# Designing an antibody Fv against TfoX

The target was competence protein TfoX from an Acidobacteriota bacterium.

Target sequence: MASNEKLESLPNVGRVIAAKLRKIGIGSVSQFRERDPYEVFEQMRAEVDPDLCRCALASIVGAHYGVKWHKITAESAREYERRHPGFVWGKC

Starting Fv, with VH and VL each numbered sequentially: VH: EVQLVESGGGLIQPGGSLRLSCAASGLSFDIPLVSWVRQAPGKGLEWVSVIFHTGRTYYADSVKGRFTISRDNSKNTLYLQMNSLRAEDTAVYYCAREYNTITSWGQGTLVTVSS VL: DIQMTQSPSSLSASVGDRVTITCQASQDISNDLNWYQQKPGKAPKLLIYDASTLKTGVPSRFSGSGSGTDFTFTISSLQPEDIATYYCQQDYGYSDTFGQGTRLEIK

Modelled complex:
Amino acid sequence: MASNEKLESLPNVGRVIAAKLRKIGIGSVSQFRERDPYEVFEQMRAEVDPDLCRCALASIVGAHYGVKWHKITAESAREYERRHPGFVWGKC
Amino acid sequence: EVQLVESGGGLIQPGGSLRLSCAASGLSFDIPLVSWVRQAPGKGLEWVSVIFHTGRTYYADSVKGRFTISRDNSKNTLYLQMNSLRAEDTAVYYCAREYNTITSWGQGTLVTVSS
Amino acid sequence: DIQMTQSPSSLSASVGDRVTITCQASQDISNDLNWYQQKPGKAPKLLIYDASTLKTGVPSRFSGSGSGTDFTFTISSLQPEDIATYYCQQDYGYSDTFGQGTRLEIK
């Protein structure tokens, strides 16, 4: 599917998150969907904003799966913690 | 453009088992969060179970320990294994899927639990 | 679990009437509230999502409003084909709990 739609057309993705995705080289829906959302979030934290919280993770994971971030906040946070033992969340 | 088709319903005696399937078609992406919802004849809609993209599952209290939701991502198929069936499990069972903040429903499959 | 309290349980109105159905959530669910129409023998049909956004193809006489805990569904001018049962459904938590439904009849 060759969607070159703006990032802001993704669920959960507003102007702020879209800007951060662009800073790590993700400029289109197509580019975003090629990536593992947990790895995208990790890259965003490392390269753009180390203060991103579990809600930002849920927004990215939800955008990938087409799901509202509220529905997956707990599950996505748990999965990220599984991938990164010892990781501690900041405040939203 | 997403189509959901339930199958596997039928008539079963109390204490019996059935496995429902929900096949998804028209998808160009991974199946995300998917749920089963049921409706007893003449009654309202009742959420039954959900499976997350991580594989984690949740169940309504009325079915815990008897029903198991699962999925096969390679086939874009959701399953509901129903064991120890009771008369009160008689219902039309729908699968439901959220994508782009819109929930899509299948047509439903009827399960009748009767002596 | 998030409980949804829907009112009234049944409603009888005349063609052309304005119809209002309400739904209250047991906790703040932001705008994560959907409205469905269900006719006998059919699957529920989504009318409104995110509390107020009309699904494509749904007539403009249908509308929704609210956020937080209190939500309202309105049919501005009732038509004969609107006879159905209507459900609210929260879309905030992992369980997709529904209101008990409102059966709408034409006088």
């Amino acid at each position: 599917m060759a969607s070159n739609e703006k990032l802001e057309s993704l669920p959960n993705v507003g102007r702020v998150i879209a800007a951060k995705l662009r800073k790590i080289g993700i400029g289109s829906v197509s580019q975003f969907r090629e990536r593992d959302p947990y790895e995208v979030f990790e890259q965003m934290r490392a390269e753009v904003d180390p203060d991103l919280c579990r809600c930002a993770l849920a927004s990215i994971v939800g955008a990938h799966y087409g799901v509202k971030w509220h529905k997956i906040t707990a599950e996505s946070a748990r999965e990220y913690e599984r991938r990164h033992p010892g990781f501690v969340w900041g405040k939203c | 453009e997403v189509q959901l088709v339930e199958s596997g319903g039928g008539l079963i005696q109390p204490g019996g088992s059935l496995r429902l399937s929900c096949a998804a078609s028209g998808l160009s992406f991974d199946i995300p969060l998917v749920s089963w919802v049921r409706q007893a004849p003449g009654k309202g809609l009742e959420w039954v179970s959900v499976i997350f993209h991580t594989g984690r599952t949740y169940y309504a209290d009325s079915v815990k320990g008897r029903f198991t939701i699962s999925r096969d991502n390679s086939k874009n198929t959701l399953y509901l294994q129903m064991n120890s069936l009771r008369a009160e499990d008689t219902a039309v069972y729908y699968c439901a899927r959220e994508y782009n903040t819109i929930t899509s429903w299948g047509q439903g499959t009827l399960v009748t639990v009767s002596s | 679990d998030i409980q949804m309290t829907q009112s009234p349980s049944s409603l009888s109105a005349s063609v052309g009437d304005r119809v209002t159905i309400t739904c209250q959530a047991s906790q703040d669910i932001s705008n994560d509230l959907n409205w469905y129409q269900q006719k006998p023998g059919k699957a529920p049909k989504l009318l409104i999502y995110d509390a107020s956004t009309l699904k494509t193809g749904v007539p403009s006489r249908f509308s929704g409003s609210g956020s937080g805990t209190d939500f309202t569904f309105t049919i501005s001018s009732l038509q004969p084909e609107d006879i159905a049962t209507y459900y609210c459904q929260q879309d905030y938590g992992y369980s997709d709990t529904f209101g008990q439904g409102t059966r709408l009849e034409i006088k």

All structures and changes in binding were predicted, and none was measured.

## VL Tyr92Asn

VL Tyr92, in CDR-L3, rested against the target's His70. Predicted affinity for the Asn variant stayed about the same, and the starting Fv remained the incumbent. Asparagine only grazed the target's His70 and Lys71, suggesting that the ring contributed little.

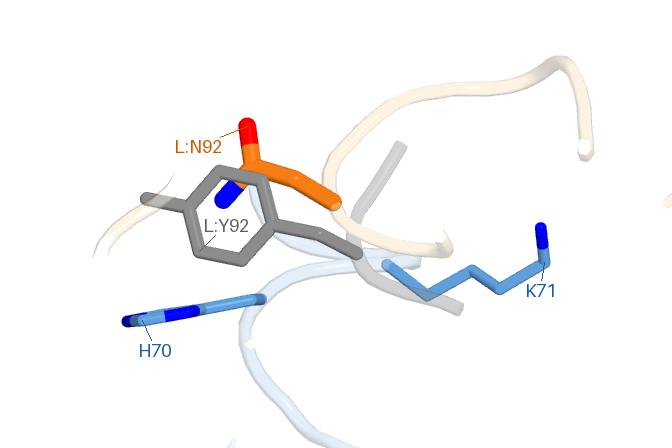
VL Tyr92Asn near His70 and Lys71, with the old side chain gray, the new one orange and target residues blue. The close-ups each come from a single predicted structure, whose polar contacts are dashed; the text follows the consensus of the predictions, so the two can differ.

## VH His53Ile

VH His53, in CDR-H2, hydrogen-bonded to the target's Tyr38 and packed against it, Val61 and Tyr65. With isoleucine, modelled binding was worse. The design could not be docked with confidence, so the loss of a polar ring is only a plausible explanation.

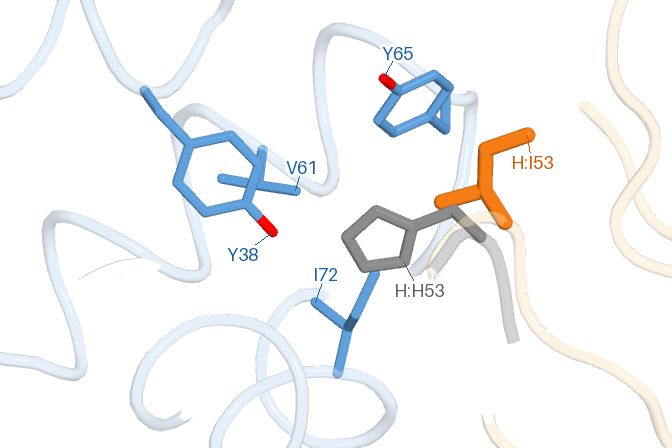
VH His53Ile with the target's Tyr38, Val61, Tyr65 and Ile72.

## VL Asp50His

VL Asp50, in CDR-L2, formed a salt bridge with the target's Lys68. Histidine had a roughly neutral influence on predicted binding. It scarcely reached the lysine, but VL Asp32 and Asp91 also paired with that charge, perhaps making this bridge dispensable.

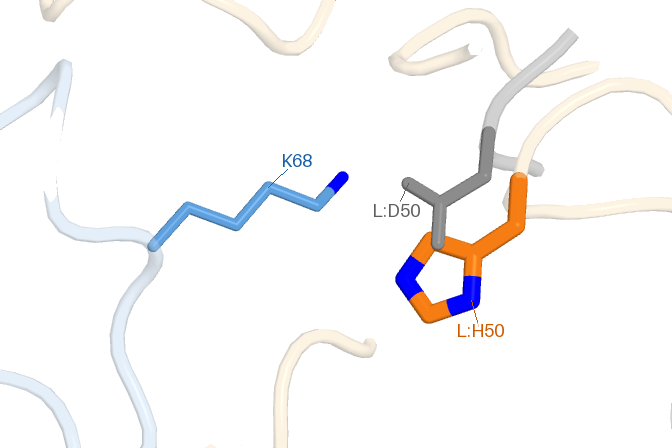
VL Asp50His beside the target's Lys68.

## VH Pro32Leu

VH Pro32, in CDR-H1, lay against the target's Tyr65 and Val67. Benchmarked against the incumbent, the Leu variant ranked about equally for predicted binding. Leucine made no lasting contact, so proline's packing was probably worth little.

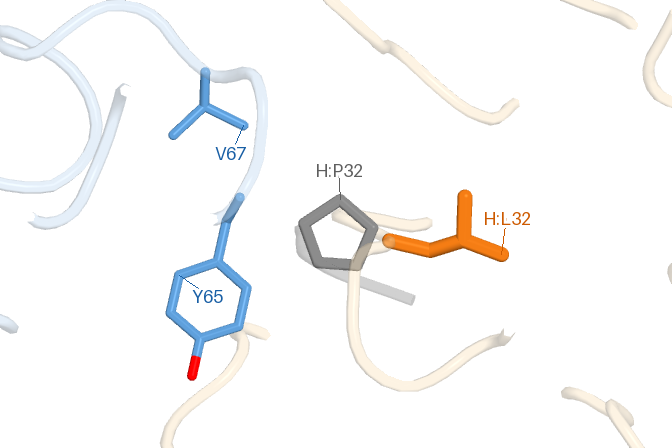
VH Pro32Leu with the target's Tyr65 and Val67.

## VH Ser28Thr

VH Ser28, in CDR-H1, had no consistent contact with the target. With threonine, the complex was predicted to form about as readily. The new residue also stayed clear, leaving its extra methyl group nothing to engage.

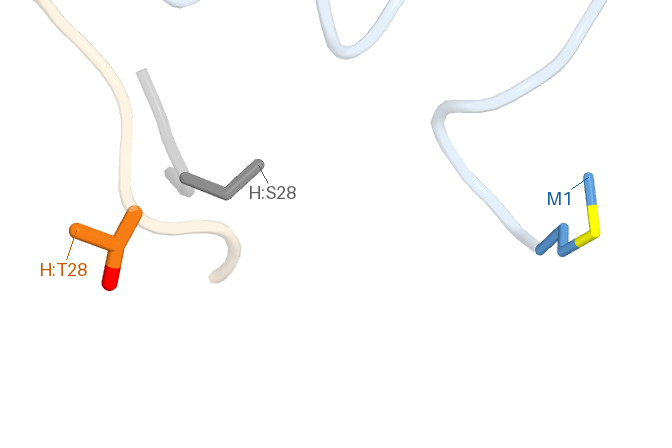
VH Ser28Thr with the target's Met1.

## VL Asp91Thr

VL Asp91, in CDR-L3, made salt bridges with the target's Lys68 and Lys71. Predicted affinity for the Thr variant went up, and it became the incumbent.

Threonine only brushed Lys71, while VH Asn100 gained packing on the target's Pro11 and VH Arg56 lost its bridge to the target's Glu75. These contacts do not readily explain the gain. With VL Asp32, Asp50 and Asp96 already serving the lysines, another carboxylate may have cost more to desolvate than it returned.

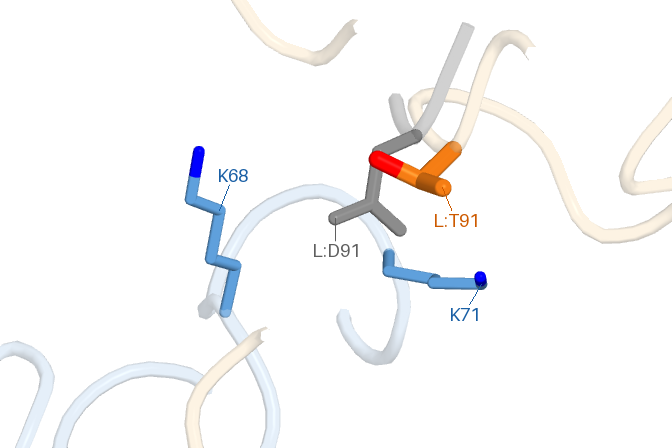
VL Asp91Thr with the target's Lys68 and Lys71.

## VH Tyr99Lys

In the new incumbent, VH Tyr99 of CDR-H3 hydrogen-bonded to the target's Arg33 and covered Tyr65 and Gly66. With lysine, computed binding was worse. Little of that contact survived, and VH His53 and Asn100 lost packing too. A flexible cation was probably a poor substitute for a flat ring, especially near an arginine.

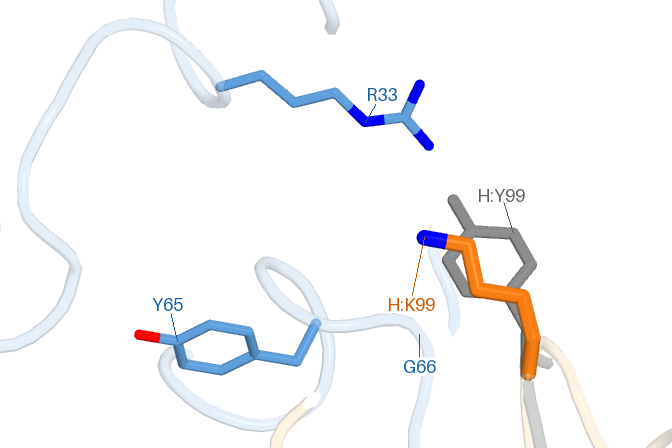
VH Tyr99Lys with the target's Arg33, Tyr65 and Gly66.

## VH Thr54Lys

VH Thr54, in CDR-H2, lightly touched the target's Tyr38, Glu75 and Glu79. Lysine here disfavored predicted binding. It packed on both glutamates and made a backbone hydrogen bond to Glu75, but approached the target's Arg83, and VH Tyr58 lost its hold on Glu75. Repulsion and crowding probably outweighed the new contacts.

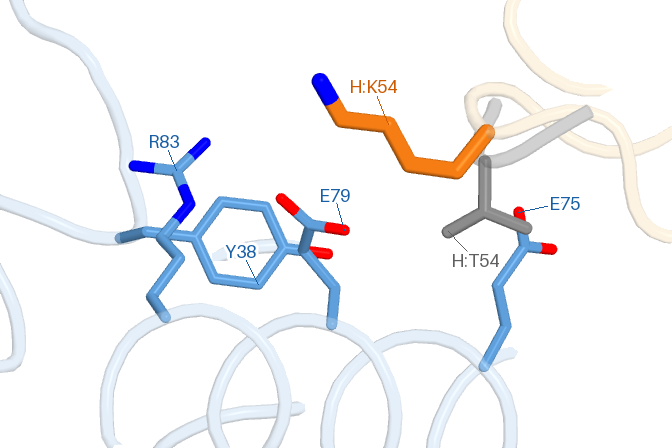
VH Thr54Lys among the target's Tyr38, Glu75, Glu79 and Arg83.

## VL Tyr92Ser

VL Tyr92 still leaned on the target's His70. Against the incumbent, the Ser variant ranked about level for predicted binding and was not kept. Serine made only glancing contact with the target's His70 and Lys71, again suggesting that the ring was optional.

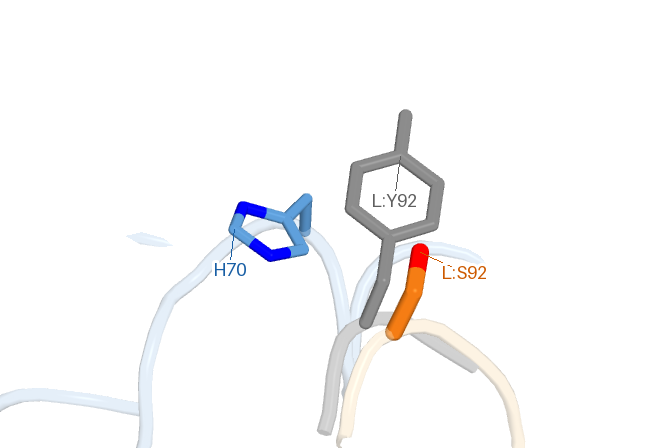
VL Tyr92Ser beside the target's His70.

## VH Pro32Gly

VH Pro32 now packed on the target's Tyr65 alone. With glycine, the complex was predicted to form far more readily, and this design became the incumbent.

Glycine made a main-chain hydrogen bond with the backbone of Tyr65, and VH Ile31 settled against that tyrosine. Proline lacks an amide hydrogen, but leucine has one and had brought no gain. Glycine's small size and backbone freedom therefore probably let the loop approach closely enough to bond.

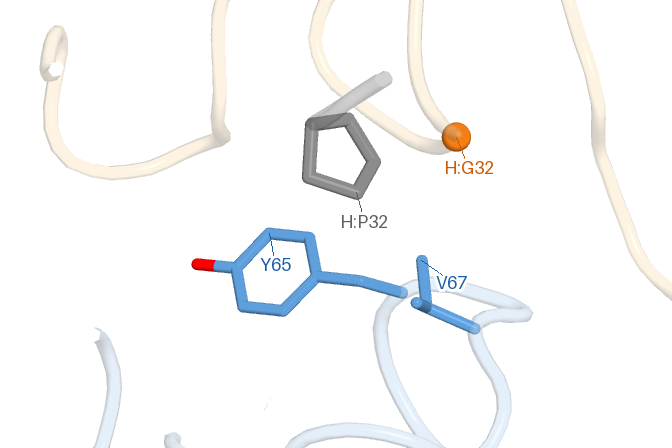
VH Pro32Gly with the target's Tyr65 and Val67, the old binder superposed on the new pose.

## VH Thr54Tyr

VH Thr54 now hydrogen-bonded to the target's Glu75 and packed on Glu79. Predicted affinity for the Tyr variant went down. The ring lay on the target's Ile72 and Glu75, but VH His53 lost its bond to Tyr38 and its packing on Val61. Like lysine, a larger residue seemed to gain contacts at a neighbor's expense.

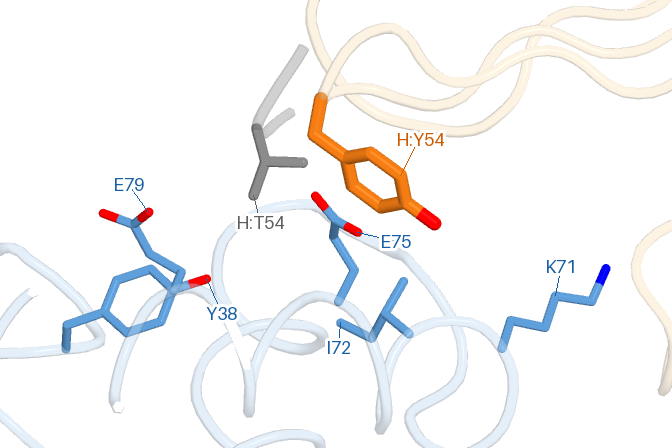
VH Thr54Tyr with the target's Tyr38, Lys71, Ile72, Glu75 and Glu79.

## VH Arg56Gly

VH Arg56, in CDR-H2, lay along the target's Glu75, close to the like charge of Arg78. With glycine, modelled binding was better, and the change was carried forward. Glycine hardly touched Glu75, but VH Phe52 gained packing on the target's Ile72 and VH Tyr58 on Glu75. Removing the side chain may have both eased repulsion and let these rings settle.

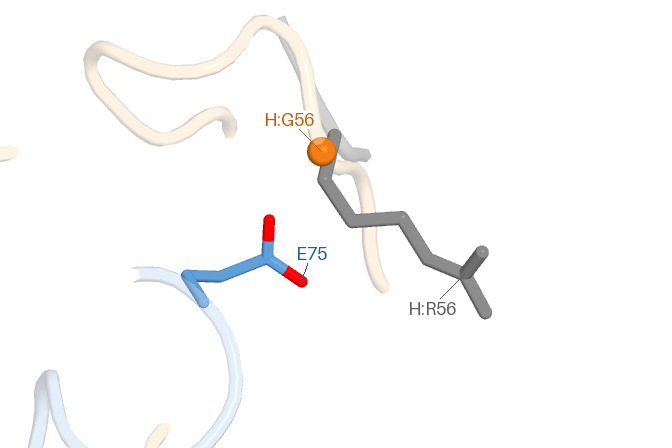
VH Arg56Gly beside the target's Glu75.

## VH Ile31Leu

VH Ile31, in CDR-H1, packed against the target's Tyr65. Leucine left predicted binding about unchanged and was not adopted. It made the same contact, so either aliphatic shape appeared to serve.

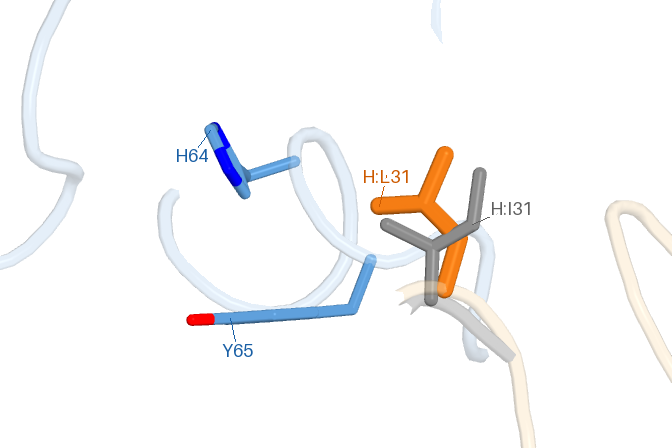
VH Ile31Leu with the target's His64 and Tyr65.

## VL Tyr92Asn in the new background

By now VL Tyr92 both packed on the target's His70 and made a backbone hydrogen bond to it. The Asn variant ranked about equally with the incumbent for predicted binding. Contact became slight, and VL Thr91 lost a backbone bond to the target's Lys71, yet neither loss seemed to matter much.

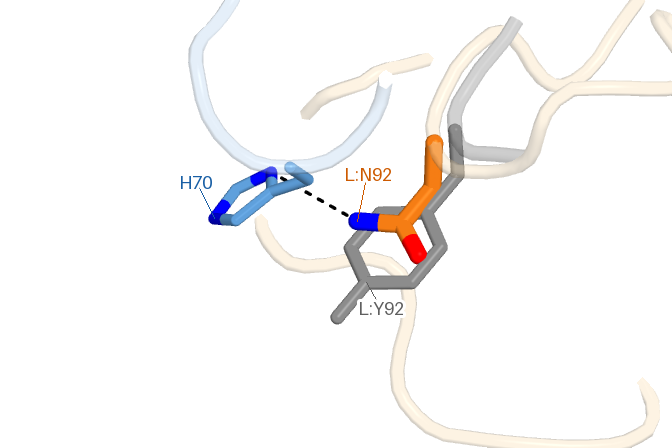
VL Tyr92Asn beside the target's His70.

## VH Asp30Ala

VH Asp30, in CDR-H1, only skimmed the target's Tyr65. With alanine, the complex was expected to form about as readily. Contact stayed marginal, and the carboxylate had apparently had no partner to lose.

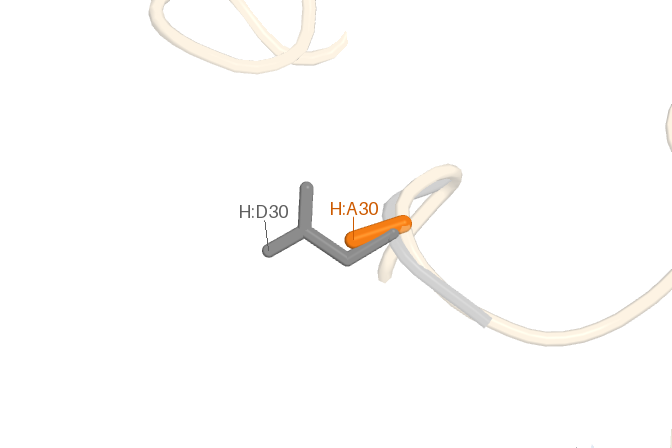
VH Asp30Ala, with no target residue near enough to draw.

## VL Tyr94Glu

VL Tyr94, in CDR-L3, made faint contact with the target's Lys71. Predicted affinity for the Glu variant stayed about the same. Glutamate grazed the target's Lys71 and Ala74 without forming a salt bridge. Nearby, VH Glu98 lost its bridge to Lys71 and several hydrogen bonds were exchanged, perhaps cancelling out.

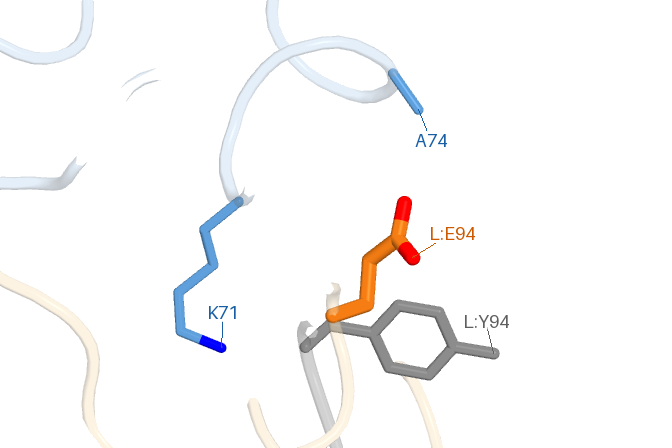
VL Tyr94Glu with the target's Lys71 and Ala74.

## VH His53Ser

VH His53 hydrogen-bonded to the target's Tyr38 and nestled against Val61, Tyr65 and Ile72. With serine, computed binding was far worse. Only the Tyr65 contact remained. Since hydrophobic isoleucine had also fared poorly, the site probably needed both the bulk and the hydrogen bonding of the imidazole.

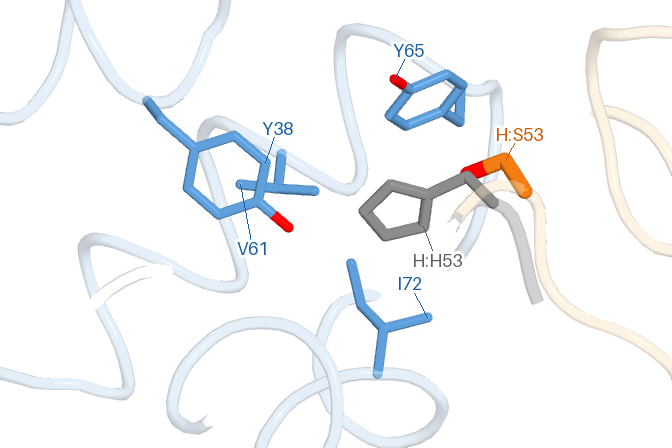
VH His53Ser with the target's Tyr38, Val61, Tyr65 and Ile72.

## VH Gly56Ser

VH Gly56 had only a slight contact with the target's Glu75. Serine disfavored predicted binding, even though it hydrogen-bonded to that glutamate. The contacts do not explain this. Because serine is uncharged, glycine's advantage may have owed something to size or backbone conformation, beyond relieving repulsion.

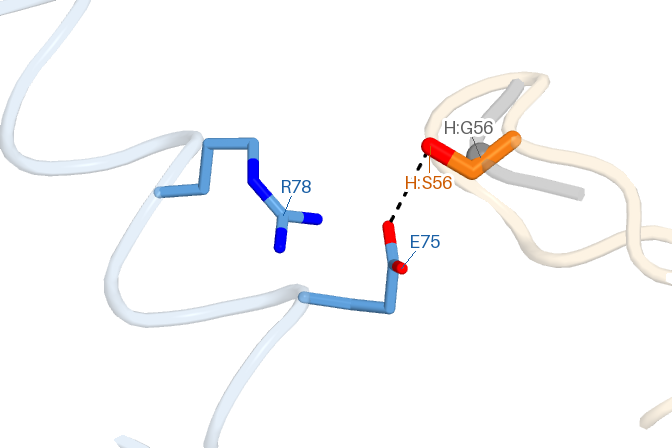
VH Gly56Ser with the target's Glu75 and Arg78.

## The final design and what TfoX wants

The best design carried VL Asp91Thr, VH Pro32Gly and VH Arg56Gly. Its interface was modelled with confidence, and its predicted binding was far better than that of the starting Fv.

Final sequence: VH: EVQLVESGGGLIQPGGSLRLSCAASGLSFDIGLVSWVRQAPGKGLEWVSVIFHTGGTYYADSVKGRFTISRDNSKNTLYLQMNSLRAEDTAVYYCAREYNTITSWGQGTLVTVSS VL: DIQMTQSPSSLSASVGDRVTITCQASQDISNDLNWYQQKPGKAPKLLIYDASTLKTGVPSRFSGSGSGTDFTFTISSLQPEDIATYYCQQTYGYSDTFGQGTRLEIK

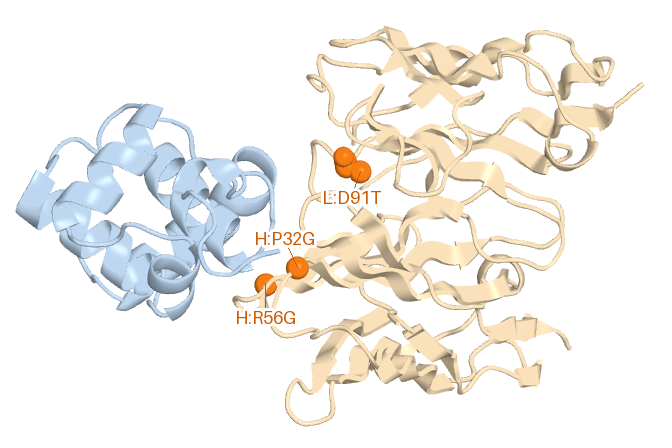
The final complex, with the target pale blue, the binder pale orange and side chains that differ from the start as orange spheres.

The predictions favored two rings at the center of the interface: histidine at VH 53, bonding to the target's Tyr38 amid Val61, Tyr65 and Ile72, and tyrosine at VH 99, over the target's Tyr65 and Gly66. Around them, they favored compact residues. Glycine at VH 32 reached the backbone of the target's Tyr65, with an aliphatic neighbor at VH 31, while threonine at VH 54 and glycine at VH 56 sat by the target's Glu75.

The target's Lys68 and Lys71 kept acidic partners in VL Asp32, Asp50 and Asp96 and VH Glu98, but neutral threonine was preferred at VL 91. VH 28 and 30 and VL 50, 92 and 94 tolerated the changes tried.

The predictions argued against bulk at VH 54, even a small side chain at VH 56, loss of either central ring, and positive charge near the target's Arg33, Arg78 or Arg83.